# Reading an antibody interface on a DUF488 protein, swap by swap

An arginine sits in a loop of our target, a bacterial DUF488 domain-containing protein, and both chains of an antibody Fv gather around it. Every structure and outcome here comes from computation, so each is a prediction and none is a measurement.

Target sequence: MTKPPFPASHLRVKRAYEPAASDDGTRLLVDRLWPRGLSRDKADVSDWLKDIAPSTALRQWFGHDPDRWAEFQHRYEIELQQHPSELERIRALAKKQTVTLVYGAHDELHNNAVALRNFLLRGKAGRSAIQKD

Starting design: VH: QVQLQQSGPRLVRPSQTLSLTCAISGDSVSSDLRIWSWIRQSPSRGLEWLGRTLYASRWLDDYAVSVKSRITVNPDTSRNQFTLQLNSVTPEDTALYYCARDGIINGDIIPAFAYWGQGTLVTVSS VL: QSALTQPASVSGSPGQSITISCTGTSSEILDGDYISWYQQHPDKAPKVLLYEVSKRPSGVSSRFSGSKSGNTASLTISGLQAEDQADYHCSSVLSNLEDVFGGGTKLTVL

Predicted starting complex, target first:
């Protein structure tokens, strides 16, 4: 198994609607659209990385269907390869501090923040070998 | 088959409180990411969003700056409804009032008012 | 004044295509991806036609399409029909996260 490029405990996911906590560290919103009904002060995010989020077409195709989760991760990885600067920024932050990827989706297990975290934790050798399952 | 049924008075005197109720069927006011809003419409100002309430890990609310000092939107889980209270009304508050829901439709987040109540015309007059 | 400007009226003949514009009047509009369009017939509540600029909810005709260029969103109605005579409202989200509506456009079908 390829060693992660930083400690896995440094990269967390948290739903945007949950209260921010001091141990969240740097809080990065990774949705394309701002979470509905959530004010900026309640979100308490350090930055909004909307361009790293899945495309609108990919999000709509996925539709939060668990049967599509493996294929969603594969397609999202292809999109992520178009954002190397943003990916390196997140990895660089996570080397030295806690980074929390913040998301708005209802499904806490099958969402873009979880997919992004899974991708970021893989080393270079593992990036091109996404498995279904 | 989400339905929103409005009720409340149609005439309110200046300086009094306008109170309206929106009863929900086919959904729950506390369902995750359903956003329950009040919107009003007048000939001079068109459609105006007034405020919202929603449950997502906790109860959240937000109000339009223009009415923020006078408005409250309250969910009532036991009756499956939500209410508008607008204090200290003036004739400028005369409008057709709607309740509406946005948020999740069929598992997707749809940031649009997809369900509307029937409307309640409220006149503020002596 | 609304942060979204629409023409007060437009007209067209059956079978034509028409376009209704919605222009942000300030840089305070949040990103513009939250553009929605509503149709409202007399004495009825608005009905959503489009959300996220161009997405149609289930049951909305493909004759309704949307686009955005710069600070202006557009609703296009192709194959105009008599039933399309209504008021049309755009909406978006301000940077303070309030929902905002345009002033509305009355479409007359001649």
């Amino acid at each position: 198994m390829t060693k992660p490029p930083f400690p896995a405990s440094h990269l967390r996911v948290k739903r945007a609607y949950e209260p921010a906590a001091s141990d969240d560290g740097t809080r990065l919103l990774v949705d394309r659209l701002w979470p509905r009904g959530l004010s900026r002060d309640k979100a308490d995010v350090s930055d909004w990385l909307k361009d790293i989020a899945p495309s609108t077409a990919l999000r709509q195709w996925f539709g939060h269907d668990p049967d599509r989760w493996a294929e969603f991760q594969h397609r999202y990885e292809i999109e992520l390869q178009q954002h190397p600067s943003e990916l390196e920024r997140i990895r660089a932050l996570a080397k030295k501090q806690t980074v929390t990827l913040v998301y708005g989706a209802h499904d806490e297990l099958h969402n873009n923040a979880v997919a992004l975290r899974n991708f970021l934790l893989r080393g270079k050798a593992g990036r091109s070998a996404i498995q279904k399952d | 088959q989400v339905q929103l049924q409005q009720s409340g008075p149609r005439l309110v005197r200046p300086s009094q409180t306008l109170s309206l109720t929106c009863a929900i069927s086919g959904d729950s006011v506390s369902s995750d990411l359903r956003i329950w809003s009040w919107i009003r419409q007048s000939p001079s100002r068109g459609l105006e969003w007034l405020g919202r309430t929603l449950y997502a890990s906790r109860w959240l609310d937000d109000y339009a700056v223009s009415v923020k000092s006078r408005i409250t939107v309250n969910p009532d889980t036991s009756r499956n409804q939500f209410t508008l209270q607008l204090n200290s009304v003036t004739p400028e508050d005369t409008a057709l009032y709607y309740c509406a829901r946005d948020g999740i439709i069929n598992g997707d987040i749809i940031p649009a008012f997809a369900y509307w109540g029937q409307g309640t015309l409220v006149t503020v007059s002596s | 004044q609304s942060a979204l400007t629409q023409p007060a009226s437009v007209s067209g003949s059956p079978g034509q295509s028409i376009t209704i514009s919605c222009t942000g009047t300030s840089s305070e509009i949040l990103d513009g991806d939250y553009i929605s369009w509503y149709q409202q017939h007399p004495d009825k509540a608005p009905k959503v036609l489009l959300y996220e600029v161009s997405k149609r909810p289930s049951g909305v005709s493909s004759r309704f399409s949307g686009s955005k260029s710069g600070n202006t969103a557009s609703l296009t109605i192709s194959g105009l029909q008599a039933e399309d005579q209504a008021d049309y409202h755009c909406s978006s989200v301000l940077s303070n996260l309030e929902d905002v509506f345009g002033g509305g456009t009355k479409l007359t079908v001649l």

HC and LC mark the binder's heavy and light chains, and residues with neither label belong to the target. Numbering runs sequentially along each chain, without an antibody scheme.

That arginine is Arg36. At the start it forms salt bridges with HC Asp102 and LC Asp99, while HC Ile35, HC Pro111 and LC Tyr34 rest against it. The heavy chain also covers Arg15, Tyr17 and His106, and the light chain reaches Leu33, Trp34 and the helical residues Arg59 and Gln60. Each candidate is built on the running best and compared with it.

## LC Y34W

Q: Would LC Y34W strengthen the binder's grip on the target?

A: No, the predicted grip is far weaker. In CDR-L1, LC Tyr34 lies against Leu33, Trp34 and Arg36 and hydrogen-bonds to the Trp34 backbone. The tryptophan candidate cannot be placed reliably, so its contacts are unknown. A bulkier ring without the hydroxyl may fit this spot poorly. The starting design remains the running best.

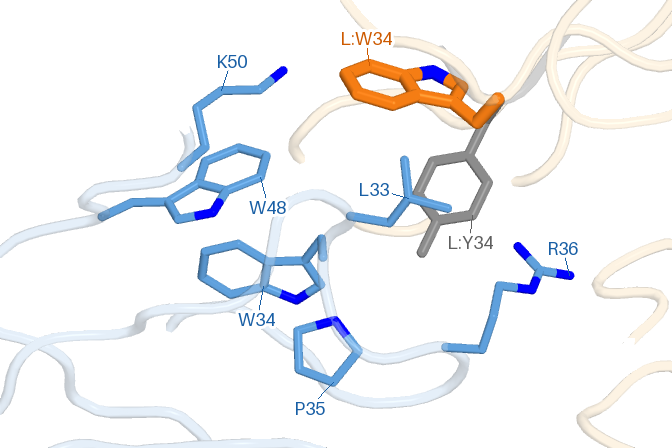
LC Y34W is overlaid on the earlier pose, with the old side chain gray, the new one orange and target residues, including Leu33, Trp34 and Arg36, blue. Each close-up shows one of several predicted models, with close polar atoms joined by dashes; the text follows the consensus of the predictions, so the two can differ.

## LC V93W

Q: If LC V93W were adopted, would it be worth keeping?

A: Yes, predicted binding improves. LC Val93 in CDR-L3 only grazes Arg36, whereas tryptophan spreads across Trp34, Arg36 and Gly37. Its broad ring probably fills space that valine cannot reach. The pose also shifts: the heavy chain picks up Lys42, HC Leu54 leaves Gly37, and the light chain lets go of Trp48 and Lys50. The swap is carried forward.

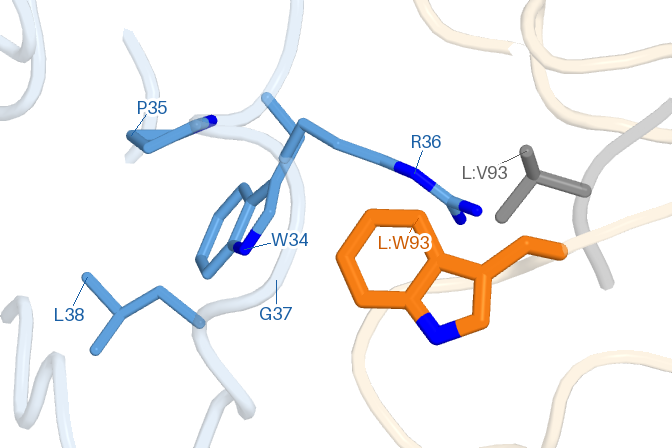
LC V93W is shown beside the target loop from Trp34 to Leu38.

## HC R58V

Q: Suppose someone swaps in HC R58V. Is that an upgrade for binding?

A: No, it is a predicted downgrade. HC Arg58 in CDR-H2 touches Pro19 and hydrogen-bonds to the Tyr17 backbone. Valine still meets Pro19, but its side chain cannot make that bond, and HC Ser57 and HC Leu60 also lose contact with Tyr17. The arginine, which may tether this stretch, stays.

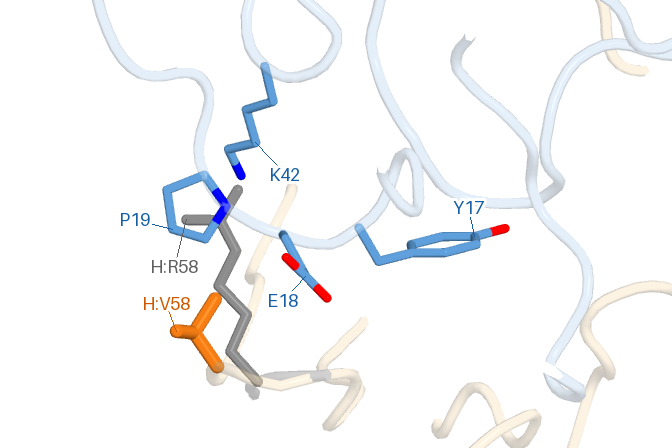
HC R58V appears with the target's Tyr17, Glu18, Pro19 and Lys42.

## HC D32Q

Q: Before HC D32Q goes on the order sheet, does it hurt binding?

A: Yes, modelled binding suffers. HC Asp32 in CDR-H1 forms a salt bridge with Arg15 and both touches and hydrogen-bonds to His106. Glutamine, longer and uncharged, keeps only the packing against His106, and HC Ser57 loses its own bond to Arg15. Polarity alone seems insufficient here, so the swap is dropped.

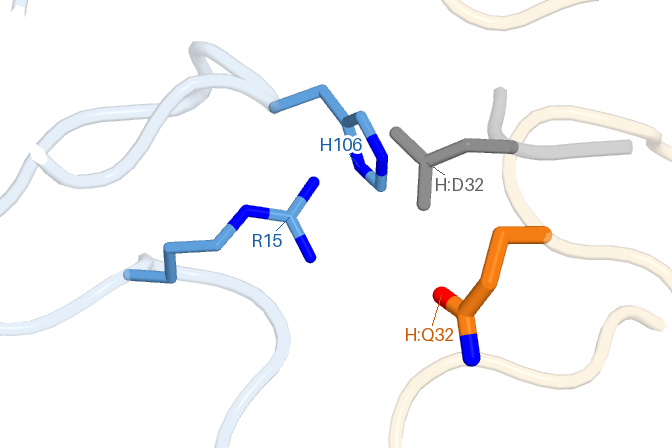
HC D32Q is drawn with the target's Arg15 and His106.

## HC D32I

Q: How does HC D32I affect the thermodynamic favourability of binding?

A: Computed favourability falls sharply. Isoleucine still rests on His106, but it forfeits the aspartate's hydrogen bond there and the salt bridge to Arg15. Nearby heavy-chain contacts with Arg15 and Tyr17 also disappear. A hydrocarbon side chain is probably a poor partner for this polar patch, and the running best is unchanged.

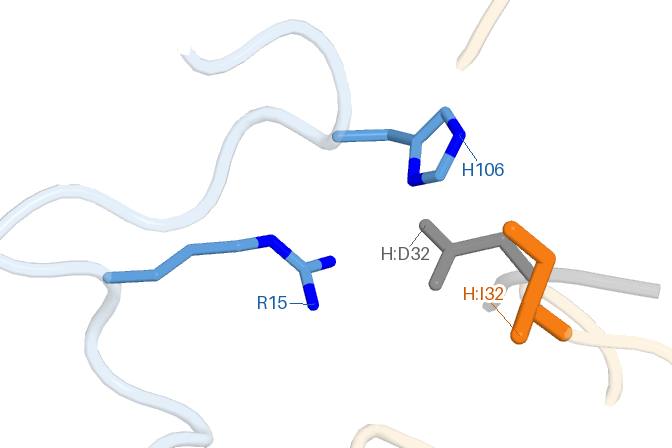
HC D32I is shown near the target's Arg15 and His106.

## HC L54F

Q: Would HC L54F tighten the binder's hold?

A: Yes, the hold is predicted to strengthen. In the running best, HC Leu54 of CDR-H2 touches Tyr17. Phenylalanine keeps that contact and also reaches Gly37, linking two target loops. Glycine leaves its backbone exposed, which plausibly suits a flat ring. Although HC Asp62 loses a salt bridge to Lys42, the swap joins LC V93W in the running best.

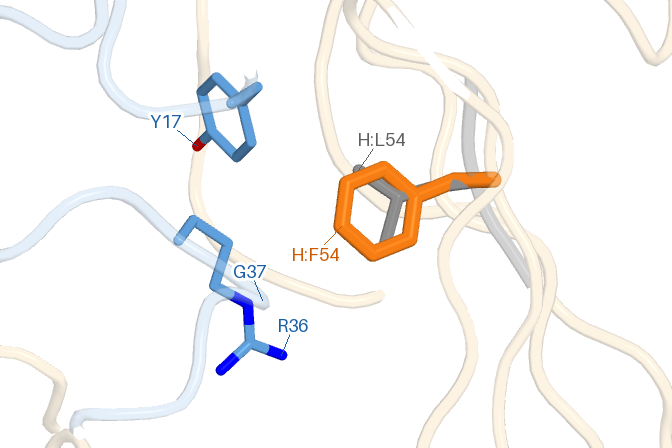
HC L54F appears with the target's Tyr17, Arg36 and Gly37.

## HC D32R

Q: If HC D32R were adopted, would it earn its place?

A: No, predicted binding declines. The aspartate's links to Arg15 and His106 vanish, and a positive charge now sits close to Arg15. New polar contacts elsewhere, with Gly37, Glu18 and Lys42, may cushion the loss. Glutamine, isoleucine and arginine all give up the same salt bridge and hydrogen bond, which suggests that these matter. HC Asp32 is retained.

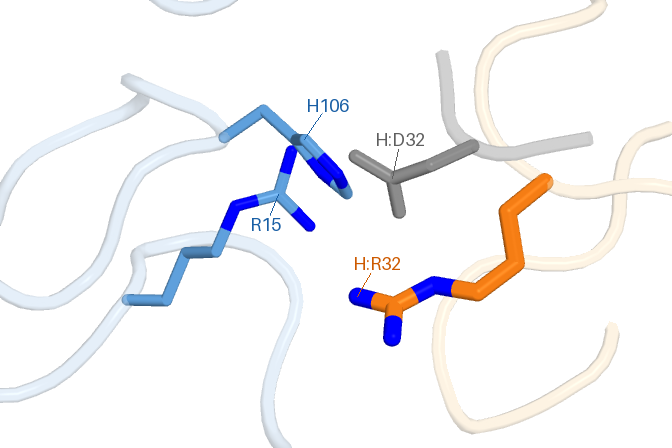
HC D32R is drawn beside the target's Arg15 and His106.

## HC S57R

Q: Suppose we make HC S57R. Is that a step up for binding?

A: No, the prediction is a step down. HC Ser57 in CDR-H2 hydrogen-bonds to Arg15 and nestles against Tyr17 and Glu18. Arginine gains salt bridges to Glu18 and Glu108, but it leaves Tyr17 and trades the bond to Arg15 for a close approach of like charges. The new bridges apparently do not cover that cost, so the serine stays.

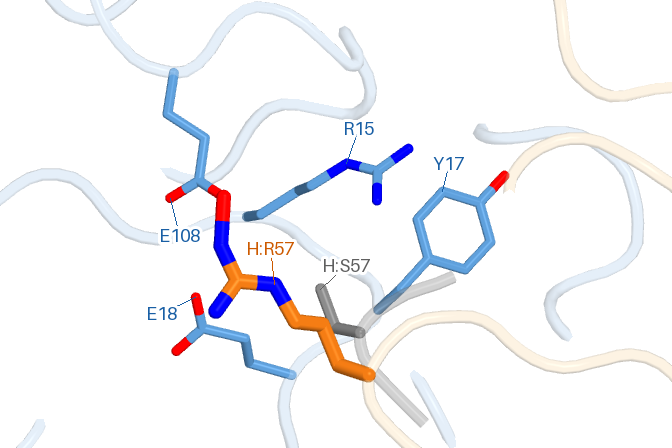
HC S57R is shown among the target's Arg15, Tyr17, Glu18 and Glu108.

## HC R58L

Q: Before we order HC R58L, does it harm binding?

A: Yes, binding is expected to suffer badly. Like valine, leucine keeps the Pro19 contact and loses the arginine's hydrogen bond to the Tyr17 backbone. HC Leu33 also parts from Tyr17. The missing bond is a likely cause in both candidates, though the contacts do not explain why this drop is so large. The swap is set aside.

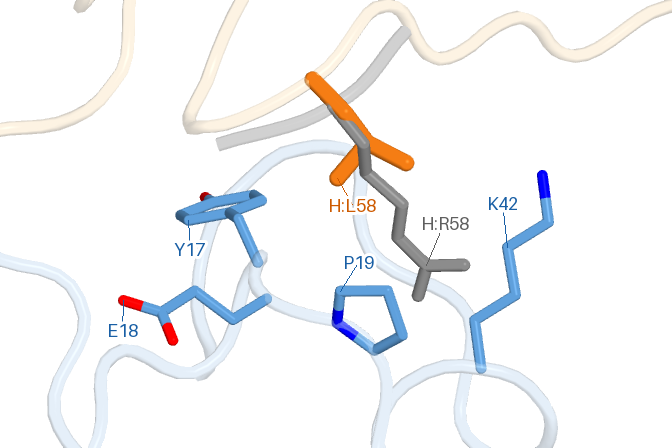
HC R58L appears beside the target's Tyr17, Glu18, Pro19 and Lys42.

## HC I35H and HC F113Y

Q: What do HC I35H and HC F113Y together do to the favourability of binding?

A: It goes down in the prediction. Histidine in CDR-H1 leans on Arg36 as isoleucine does, and tyrosine in CDR-H3 merely brushes Arg36, like phenylalanine. The contacts offer no explanation, and neither swap can be blamed alone. Both are left behind.

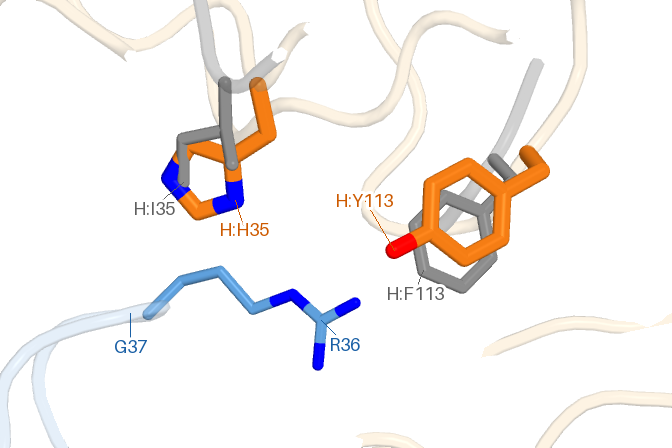
HC I35H and HC F113Y are drawn with the target's Arg36 and Gly37.

## HC R52N and HC A56W

Q: Would HC R52N with HC A56W give a firmer grip?

A: No, the modelled grip weakens. Both swaps lie in CDR-H2. Asparagine removes a positive charge near Arg36 but nearly loses touch with Gly37. Tryptophan extends the alanine's Tyr17 contact to Arg15 and His106. The pose shifts, and although HC Arg58 gains backbone bonds, HC Asp32 loses both Arg15 and His106. The large ring may displace that aspartate, but the two swaps' effects cannot be separated. Neither is kept.

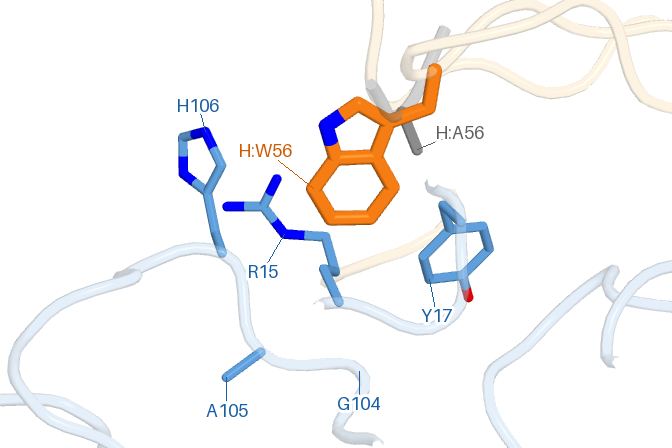
HC A56W is shown with target residues including Arg15, Tyr17 and His106.

## LC K55F and LC L97N

Q: If LC K55F and LC L97N were adopted together, would they be worth keeping?

A: Yes, computed binding improves. In CDR-L2, LC Lys55 sits near the similarly charged Arg59, whereas phenylalanine is neutral and settles against Thr56 and Gln60. In CDR-L3, LC Leu97 has no consistent contact in the running best, whereas asparagine hydrogen-bonds to the Gly37 backbone and touches Gly37 and Ser39.

Elsewhere, HC Asn106 meets His64, while LC Ser95 and LC Asn96 release Arg40. Relief of repulsion, new packing and the backbone bond could each help, so neither swap gets sole credit. Both are carried forward.

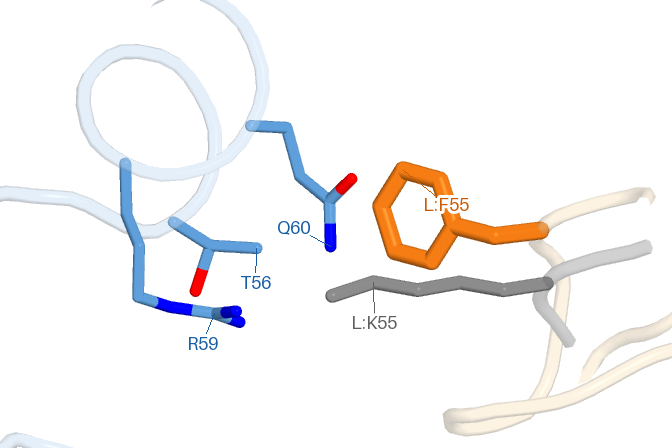
LC K55F appears with the target's Thr56, Arg59 and Gln60.

## HC D102I

Q: Suppose someone swaps in HC D102I. Is that an upgrade?

A: No, the prediction is more of a wash. HC Asp102 in CDR-H3 forms a salt bridge with Arg36, which isoleucine hardly reaches, and HC Pro111 loses its Arg36 contact too. These losses do not explain the even result, though LC Asp99 may be enough to balance the arginine's charge. The running best keeps its aspartate.

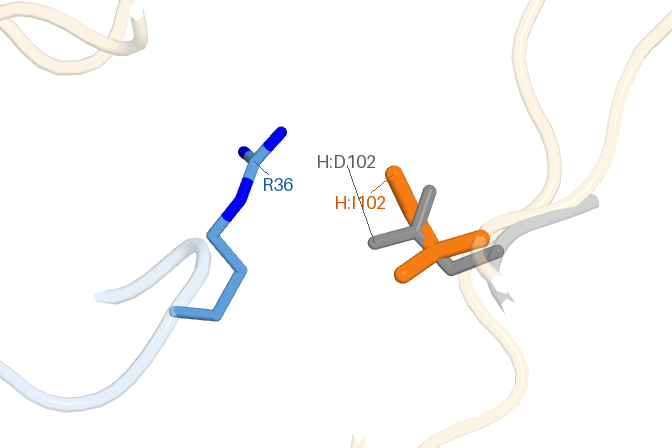
HC D102I is drawn next to the target's Arg36.

## LC Y34R

Q: Before LC Y34R goes on the order sheet, does it hurt binding?

A: Yes, predicted binding suffers greatly. The tyrosine's packing against Leu33, Trp34 and Arg36 and its backbone hydrogen bond give way to a glancing touch on Leu33. LC Trp93 also slips off Pro35 and Gly37. Since tryptophan fares badly here too, the site probably depends on tyrosine's particular combination of ring size and hydroxyl. The swap is rejected.

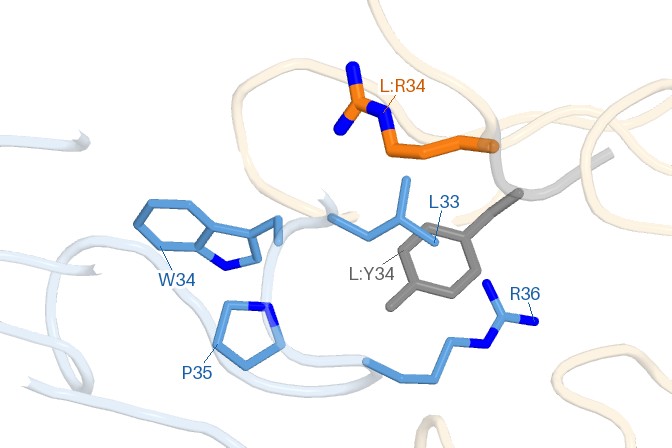
LC Y34R is shown with the target's Leu33, Trp34, Pro35 and Arg36.

## The overall best

The best design carries HC L54F, LC K55F, LC V93W and LC L97N. Its predicted binding is far better than that of the start, and its interface is modelled with confidence.

Final design: VH: QVQLQQSGPRLVRPSQTLSLTCAISGDSVSSDLRIWSWIRQSPSRGLEWLGRTFYASRWLDDYAVSVKSRITVNPDTSRNQFTLQLNSVTPEDTALYYCARDGIINGDIIPAFAYWGQGTLVTVSS VL: QSALTQPASVSGSPGQSITISCTGTSSEILDGDYISWYQQHPDKAPKVLLYEVSFRPSGVSSRFSGSKSGNTASLTISGLQAEDQADYHCSSWLSNNEDVFGGGTKLTVL

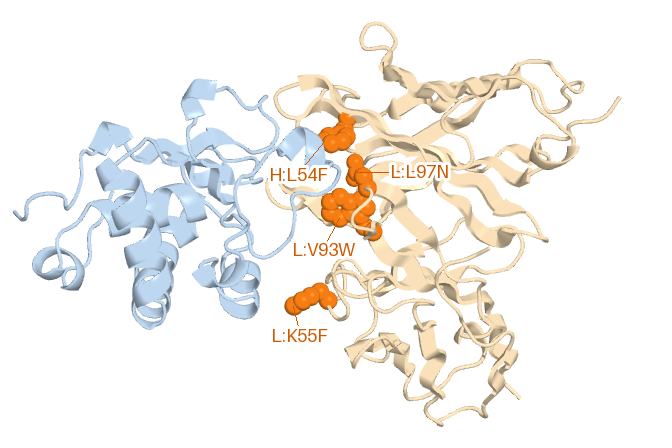
The whole final complex shows the target in pale blue, the binder in pale orange and the side chains that differ from the start as orange spheres.

## What this target wants from a binder

Along the loop from Leu33 to Gly37, the predictions favor well-fitted aromatic rings: tyrosine at LC 34, tryptophan at LC 93 and phenylalanine at HC 54. Arg36 has acidic partners in LC Asp99 and HC Asp102, although the latter appears replaceable by isoleucine.

Around Arg15, Tyr17 and His106, they favor specific polar partners: aspartate at HC 32, a small serine at HC 57 and arginine at HC 58 to reach the target backbone. As a pair, they also favor phenylalanine at LC 55 against the helix and asparagine at LC 97 beside Gly37.

The predictions argue against placing positive charge near Arg15, replacing HC Asp32 or HC Arg58 with aliphatic side chains, and disturbing LC Tyr34. Added bulk looks most promising where it reaches more of the target while leaving those anchors in place.